A tryptophan sits in a loop of thioredoxin H-type from Morella rubra, offering its broad indole ring to an approaching nanobody. Around it lie a hydrophobic patch, a stretch of accessible backbone and several acidic side chains. Nothing here has been tested at the bench: the structures and all effects on binding are a model's predictions.

Target sequence: MGVIVVSTEKAWKEQLQRAKSAKTPTLVEFFCHSWGSASSDAVPVVAELASKYADATFLKVNLDVDVLMAVAEEWAVTATPSFFFLKEGNIVAKVAGSEATKLREAADKHLLVPGISRRYNVIRSHN

Starting nanobody: QVQLVESGGGSVQAGGSLRLSCAASGYTDSISSMGWFRQAPGKEREGVAALFVKGPPTYYADSVKGRFTVSLDNAKNTVYLQMNSLKPEDTALYYCAAKLKSEDKDNPDSGELYWGQGTQVTVSA

Predicted starting complex, target first:
């Protein structure tokens, strides 16, 4: 599943509810298109992670959209880009800024989909 | 239309500080965010710092975090860039910019971006 750019409040609520109901691990990025977040060092890292963790949900929330600023306030977002890792609707980790190493480490810890497929892949590779 | 008037540039030795100001006039109620870009000779223009009129979030380029602070005086429609611990690599032409709110509900982030003329910052070793 690719990265979903959220540009409306309706899309935000729907995407968040879908990920919560499906219990998929979720990365939410708050960014600003106009000021440099779109060209930050994190952009290729997020694309890499979305490919690696295809069963996870990746959302980008564009704070140039006024109504979405209320979400940023609710989540106490103080910087862009900021990355929030969710499990079943709960924030379990935050990475502020575009530090690629920290983002990869958090993703490797929090975007593993619970279940058999990754564990089976490790077991099968033992042979 | 929005006009942006920058001030505060100049020359300083490494380790010093400067404060840039940018006063906005015209259509200021339509401004959704304000901030600073810079362009050094031979390099592409890059975003430095920005803030949103309604929000608490700020943007800082990784190279300036902890050294630069963007702030807004709403009563004066003036954005500031406090630049501390300046380095020679901060030498650039610094541009103020303002983004207007979009009236296009199908493309809500399509608002116009307005630019100042730029102010030179030179940091000597």
């Amino acid at each position: 599943m690719g990265v979903i750019v959220v540009s409306t409040e309706k899309a935000w609520k729907e995407q968040l509810q879908r990920a919560k109901s499906a219990k998929t691990p979720t990365l939410v990025e708050f960014f600003c298109h106009s000021w440099g977040s779109a060209s930050s060092d994190a952009v290729p890292v997020v694309a890499e992670l979305a490919s690696k963790y295809a069963d996870a949900t990746f959302l980008k929330v564009n704070l140039d959209v006024d109504v979405l600023m209320a979400v940023a306030e609710e989540w106490a977002v103080t910087a862009t880009p900021s990355f929030f890792f969710l499990k079943e609707g709960n924030i379990v980790a935050k990475v502020a800024g575009s530090e690629a190493t920290k983002l990869r480490e958090a993703a490797d810890k929090h975007l593993l989909v619970p279940g058999i497929s990754r564990r089976y892949n490790v077991i099968r590779s033992h042979n | 239309q929005v006009q942006l008037v920058e001030s505060g540039g100049g020359s300083v030795q490494a380790g010093g500080s400067l404060r840039l100001s940018c006063a906005a006039s015209g259509y200021t109620d339509s401004i959704s965010s304000m901030g600073w870009f810079r362009q050094a000779p031979g390099k592409e223009r890059e975003g430095v710092a920005a803030l949103f009129v309604k929000g608490p979030p700020t943007y800082y380029a990784d190279s300036v975090k902890g050294r630069f602070t963007v702030s807004l005086d709403n009563a004066k429609n003036t954005v500031y860039l406090q630049m501390n611990s300046l380095k020679p690599e901060d030498t650039a032409l610094y541009y103020c910019a303002a983004k207007l709110k979009s009236e296009d509900k199908d493309n809500p982030d399509s608002g116009e971006l307005y630019w100042g003329q730029g102010t030179q910052v030179t940091v000597s070793a």

Residues are numbered sequentially along each chain, not by an antibody scheme. The tryptophan is the target's W35, and the nanobody starts with S33, F37, A50, Y59, A97 and L113 gathered around it. In CDR2, F52 and P57 rest on the target's L63 and M69, while T58 pairs backbone to backbone with the target's T78 and T80. Every mutation is in the nanobody, and each round is compared with the parent sequence, the best design up to that point.

What happens with G35S, K54M and P57K? The predicted effect is strongly negative, and no reliable binding pose emerges. The nanobody's G35, in CDR1, only grazed the target's W35, and K54 did little more at the target's D66 and M69. P57, however, lay against the target's L63, M69 and V77, a greasy spot that plausibly suits a charged lysine poorly.

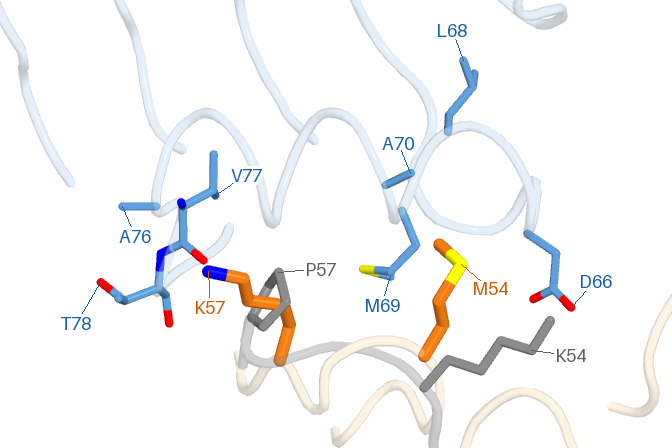
P57K and K54M overlaid on the earlier pose near the target's D66, M69 and V77, with old side chains gray, new ones orange and target residues blue. Throughout, dashed lines are the polar contacts of just the one model drawn; the description keeps to bonds found in a majority of the models.

How do G35R, G55E, P56L and Y59G fare? The variant ranks far worse, again without a trustworthy pose. Positions 55 and 56 were at the fringe, but the nanobody's Y59 covered the target's C32, W35, G36 and S37. Losing that ring could be costly, as could crowding an arginine in beside the tryptophan.

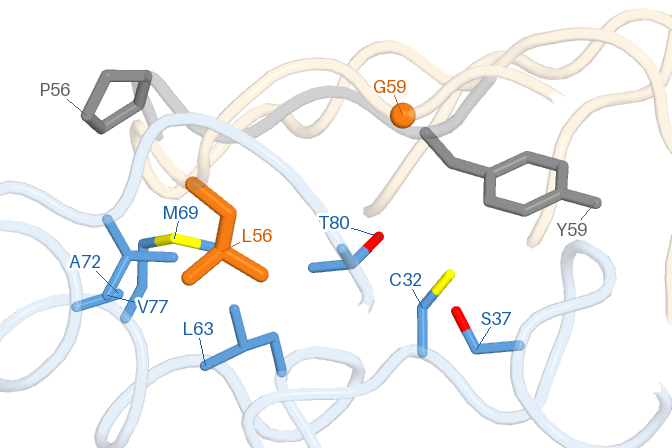
Y59G and P56L overlaid on the earlier pose, with the target's C32, S37, V77 and T80.

What about S33W, F52M and K54R? The modelled interface deteriorates sharply. R54 gains salt bridges to the target's D66 and E73, and W33 trades serine's hydrogen bond to the target's W35 for one to S34. Yet M52 misses the target's C32, which phenylalanine reached, Y59 slips off C32 and G36, and T58 loses a hydrogen bond to T80. New charge pairs at the edge may not make up for a looser center.

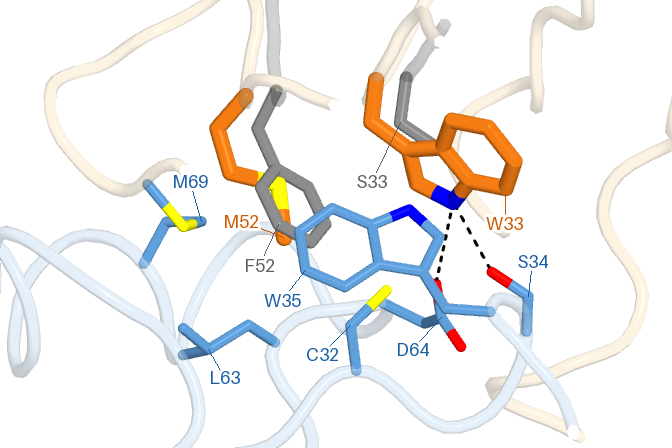
F52M and S33W beside the target's C32, S34, W35 and L63.

And F52M paired with K54L? This is computed to be highly unfavorable. M52 holds the target's C32 and M69 but releases L63, and L54 finds no lasting partner. The nanobody's Y59 also leaves C32, and its D109 loses a hydrogen bond to the target's N62. Flexible methionine may be a poor stand-in for a flat ring, though it is never tested alone.

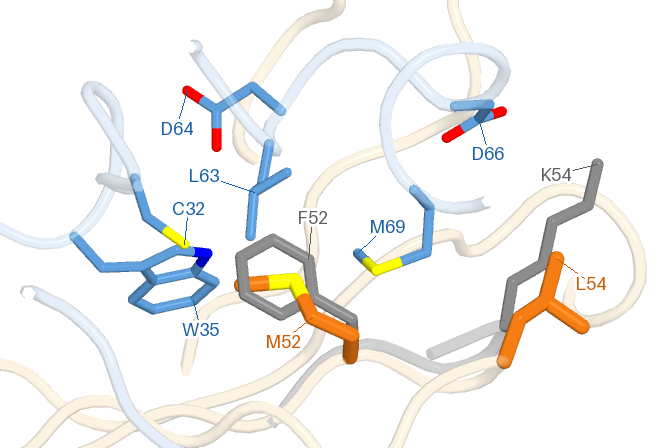
F52M and K54L near the target's C32, L63, D66 and M69.

Do P56A and Y59F make a difference? The ranking is essentially unchanged, so the parent sequence stays. Alanine brushes the target's V77 and T78 as proline did. F59 gives up the target's S37 but still covers C32, W35 and G36, suggesting that tyrosine's ring matters more than its hydroxyl.

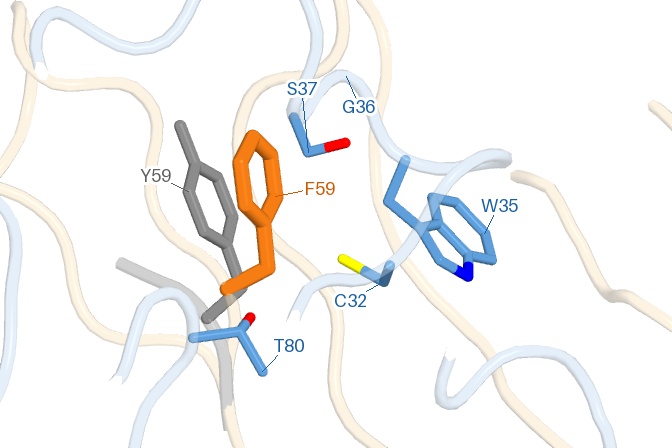
Y59F with the target's C32, W35, G36 and S37.

What comes of P56D and P57I? The pair is expected to enhance affinity and becomes the parent sequence. I57 keeps proline's contacts with the target's L63, M69 and V77 and extends to T78 and A79, while K54 settles against M69. D56 hardly meets the target, so a branched hydrocarbon filling the patch is the likelier explanation.

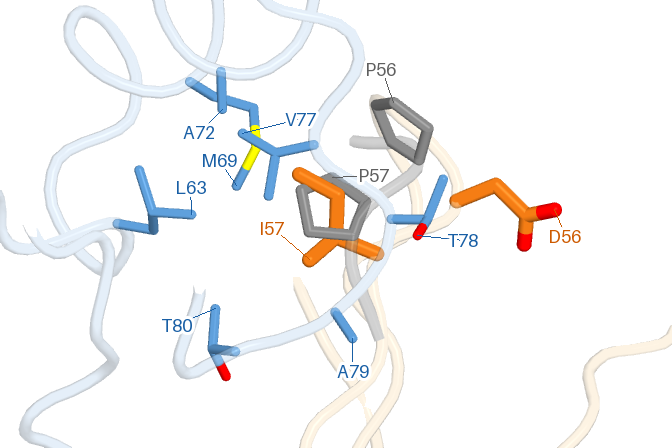
P57I and P56D by the target's L63, M69, V77, T78 and A79.

Where do G55N, D56T, K105R and N107D lead? The modelled interface improves, and all four are carried forward. Glycine only skimmed the target's helix, whereas N55 lies against M69 and E73 and hydrogen-bonds to the latter, a natural pairing of amide and carboxylate. K54 and I57 come away from the target's M69. T56, R105 and D107 make little or no contact, which points to N55 without proving it.

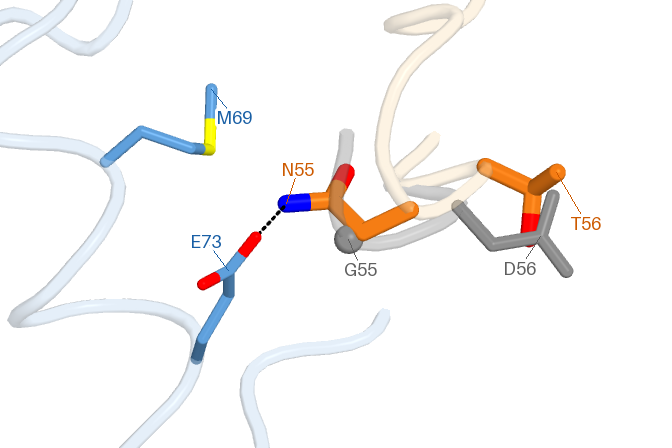
G55N and D56T near the target's M69 and E73.

How does the design respond to N55K and A97D? The predicted effect is heavily negative, with no dependable pose. Lysine replaces the amide that bonded to the target's E73, and aspartate replaces a CDR3 methyl group that rested on the target's W35. Burying a charge against that ring would be expensive, although either mutation could be responsible.

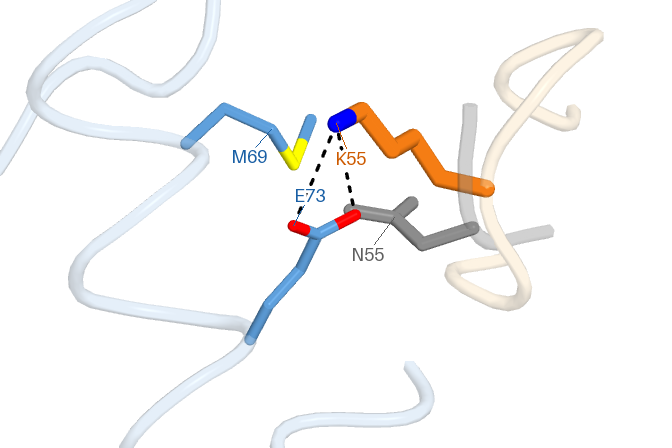
N55K with the target's M69 and E73.

What do T58S, A97S and A98V change? The variant ranks about level with the parent sequence and is not kept. S58 preserves the hydrogen bonds to the target's T78 and T80, as expected when the nanobody supplies them through its backbone. S97 is small enough to sit on the target's W35 as alanine did, and V98 loses only a glancing contact there.

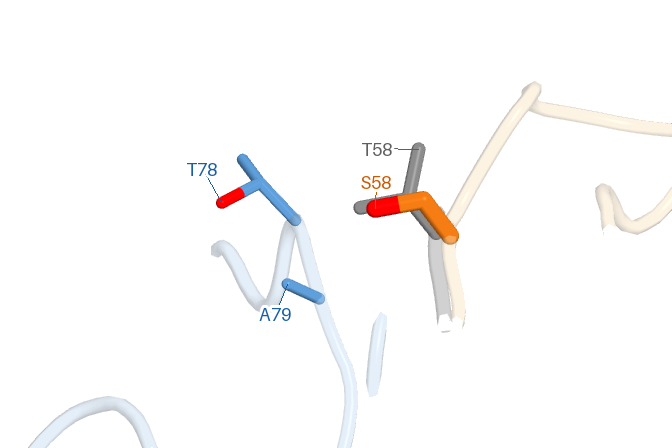
T58S alongside the target's T78 and A79.

What is the effect of T56W, I57T, A98L and R105Q? They are expected to reduce affinity substantially. The pose shifts, and T57 keeps none of isoleucine's hold on the target's L63, V77, T78 and A79. W56 and Q105 find no partner, and L98 just skims the target's W35. K99 gains a hydrogen bond to the target's S34, but K54 and N55 lose their bonds to E73. Threonine may be too small and polar for the patch.

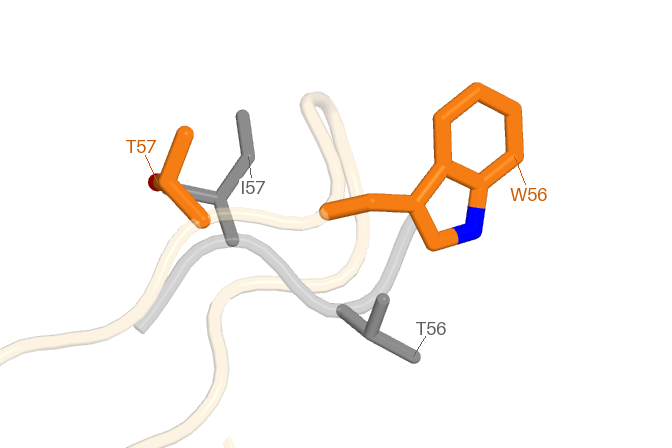
I57T and T56W with the old nanobody overlaid on the new pose, and no target residue near enough to draw.

How do S32K, I57F and Y59T turn out? They rank much worse. K32 forms a salt bridge with the target's D66, and F57 spreads further, onto M69 and T80. But T59, despite a new hydrogen bond to the target's T80, abandons W35, G36 and S37. The K54 salt bridge to E73 and a T58 hydrogen bond to T80 also go. The missing ring at 59 or the extra bulk at 57 may outweigh the gains.

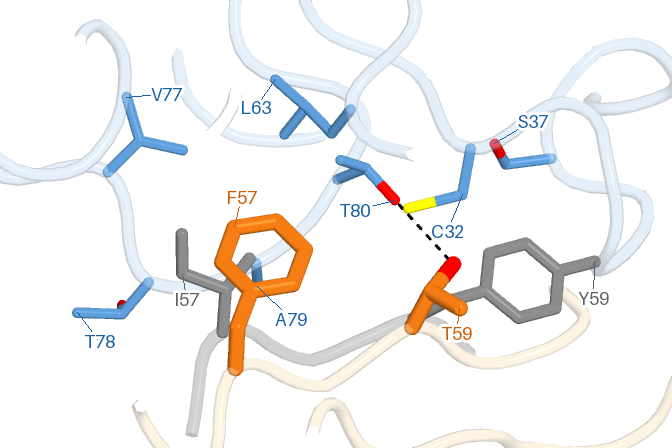
I57F and Y59T among the target's C32, S37, L63, V77 and T80.

What follows from S30R, S32R and L113F? The combination is computed to be favorable and becomes the parent sequence. Where serine scarcely reached the target's D66, R32 forms a salt bridge, lies along D64 and hydrogen-bonds to the backbone of L63, a good use of a long cationic side chain on an acidic loop. F113 in CDR3 adds the target's S34 to leucine's contact with W35. R30 has no steady contact, and K99 leaves the target's D64.

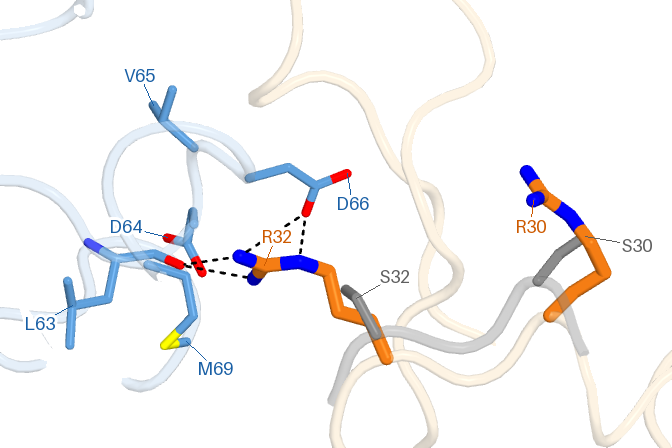
S32R and S30R near the target's L63, D64 and D66.

What happens under G35S, K54S, I57M and A97G? The modelled interface deteriorates markedly. S35 now presses on the target's W35 while G97 loses it, and S54 cannot keep lysine's salt bridge to E73. M57 covers the hydrophobic patch and adds the target's M69, but T58 drops a hydrogen bond to T80 and Y59 leaves G36. Altered packing around the tryptophan may have unsettled the nearby contacts.

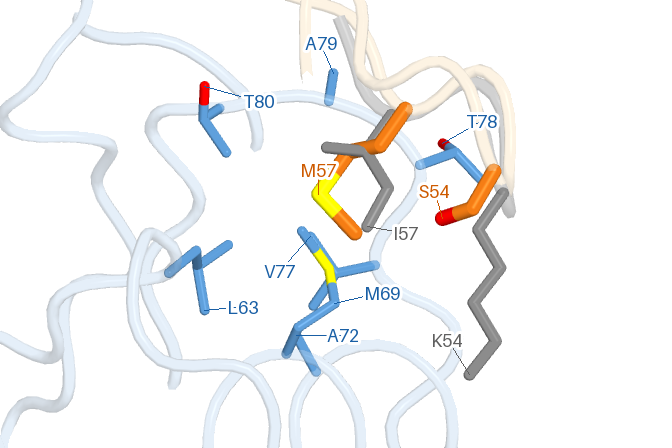
I57M and K54S with the target's L63, M69, V77 and A79.

What about K54L, Y59H, K99Y and F113V? The predicted effect is roughly neutral, and the parent sequence stands. H59 keeps a ring on the target's C32 and W35 and hydrogen-bonds to T80. V113 loses the target's S34 and W35, but Y99 covers both, perhaps in compensation. The salt bridges from positions 54 and 32 both disappear, so neither seems indispensable.

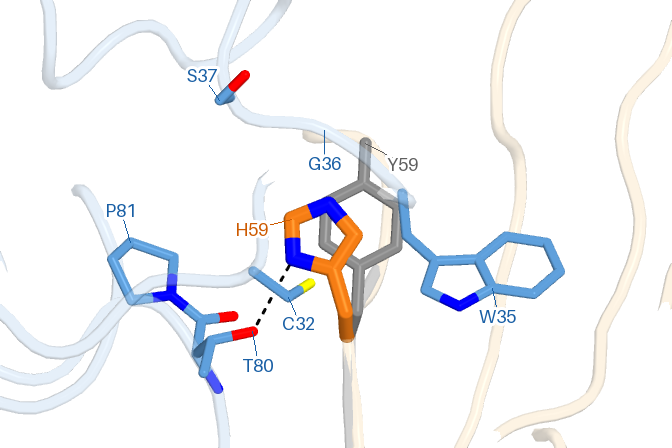
Y59H beside the target's C32, W35 and T80.

How do R32I, S33D and G35N play out? They are expected to reduce affinity greatly. I32 loses arginine's whole grip on the acidic loop. D33 switches its hydrogen bond from the target's W35 to S34 and brings a negative charge close to D64, which probably repels it. N35 hydrogen-bonds to the target's W35, but A97 comes off that ring and Y59 off G36.

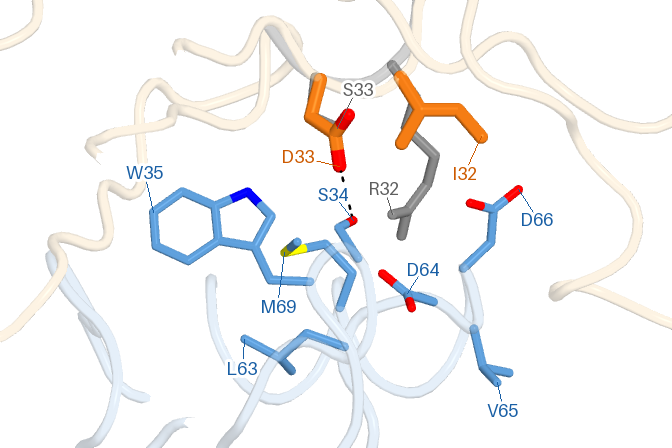
R32I and S33D near the target's S34, W35, D64 and D66.

And G35Y, T56A, Y59P and D109L? The result is computed to be very unfavorable, with no credible pose. Leucine removes a negative charge near the target's D64, and position 56 was peripheral. The likelier trouble is a bulky tyrosine beside the target's W35, or proline replacing the ring that covered C32, W35 and G36.

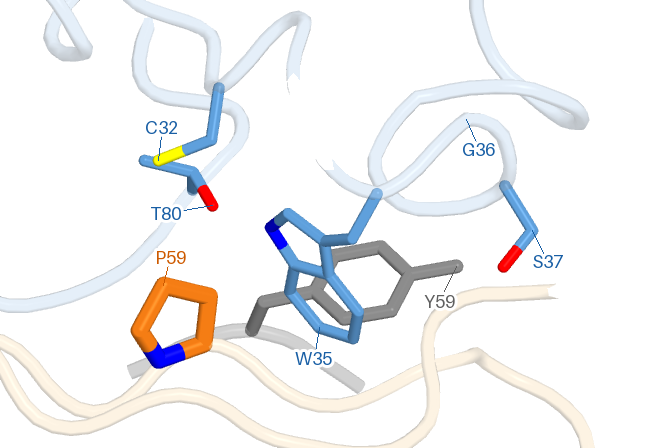
Y59P with the target's C32, W35 and G36.

The best design overall carries S30R, S32R, G55N, P56T, P57I, K105R, N107D and L113F. It ranks far better than the start, and its interface is predicted with confidence.

Final nanobody: QVQLVESGGGSVQAGGSLRLSCAASGYTDRIRSMGWFRQAPGKEREGVAALFVKNTITYYADSVKGRFTVSLDNAKNTVYLQMNSLKPEDTALYYCAAKLKSEDRDDPDSGEFYWGQGTQVTVSA

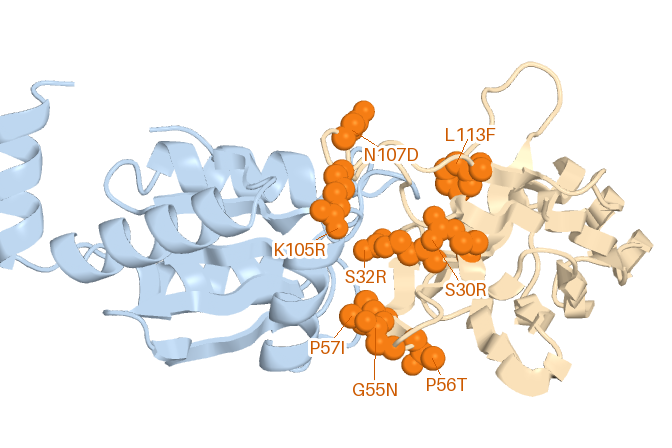
The final complex, with the target pale blue, the nanobody pale orange and the side chains that differ from the start as orange spheres.

For this target, the predictions favor a snug pocket for W35, with small nanobody residues at 33, 35 and 97 and larger walls such as F37 and F113. Every variant that replaces the nanobody's G35 ranks far worse, though always alongside other mutations. They also favor phenylalanine at 52, an aromatic ring at 59, isoleucine at 57 on the hydrophobic patch, and an intact backbone pairing at 58. At the acidic rim, R32 facing the target's D66 and N55 facing E73 appear helpful, while position 56 accepts several side chains.

The changes to avoid, by these predictions, are bulk or charge in the tryptophan pocket, polar residues at 57, loss of the ring at 52 or 59, and a new acid beside the target's D64. Extra salt bridges at the rim are not predicted to rescue a design whose central packing has slipped.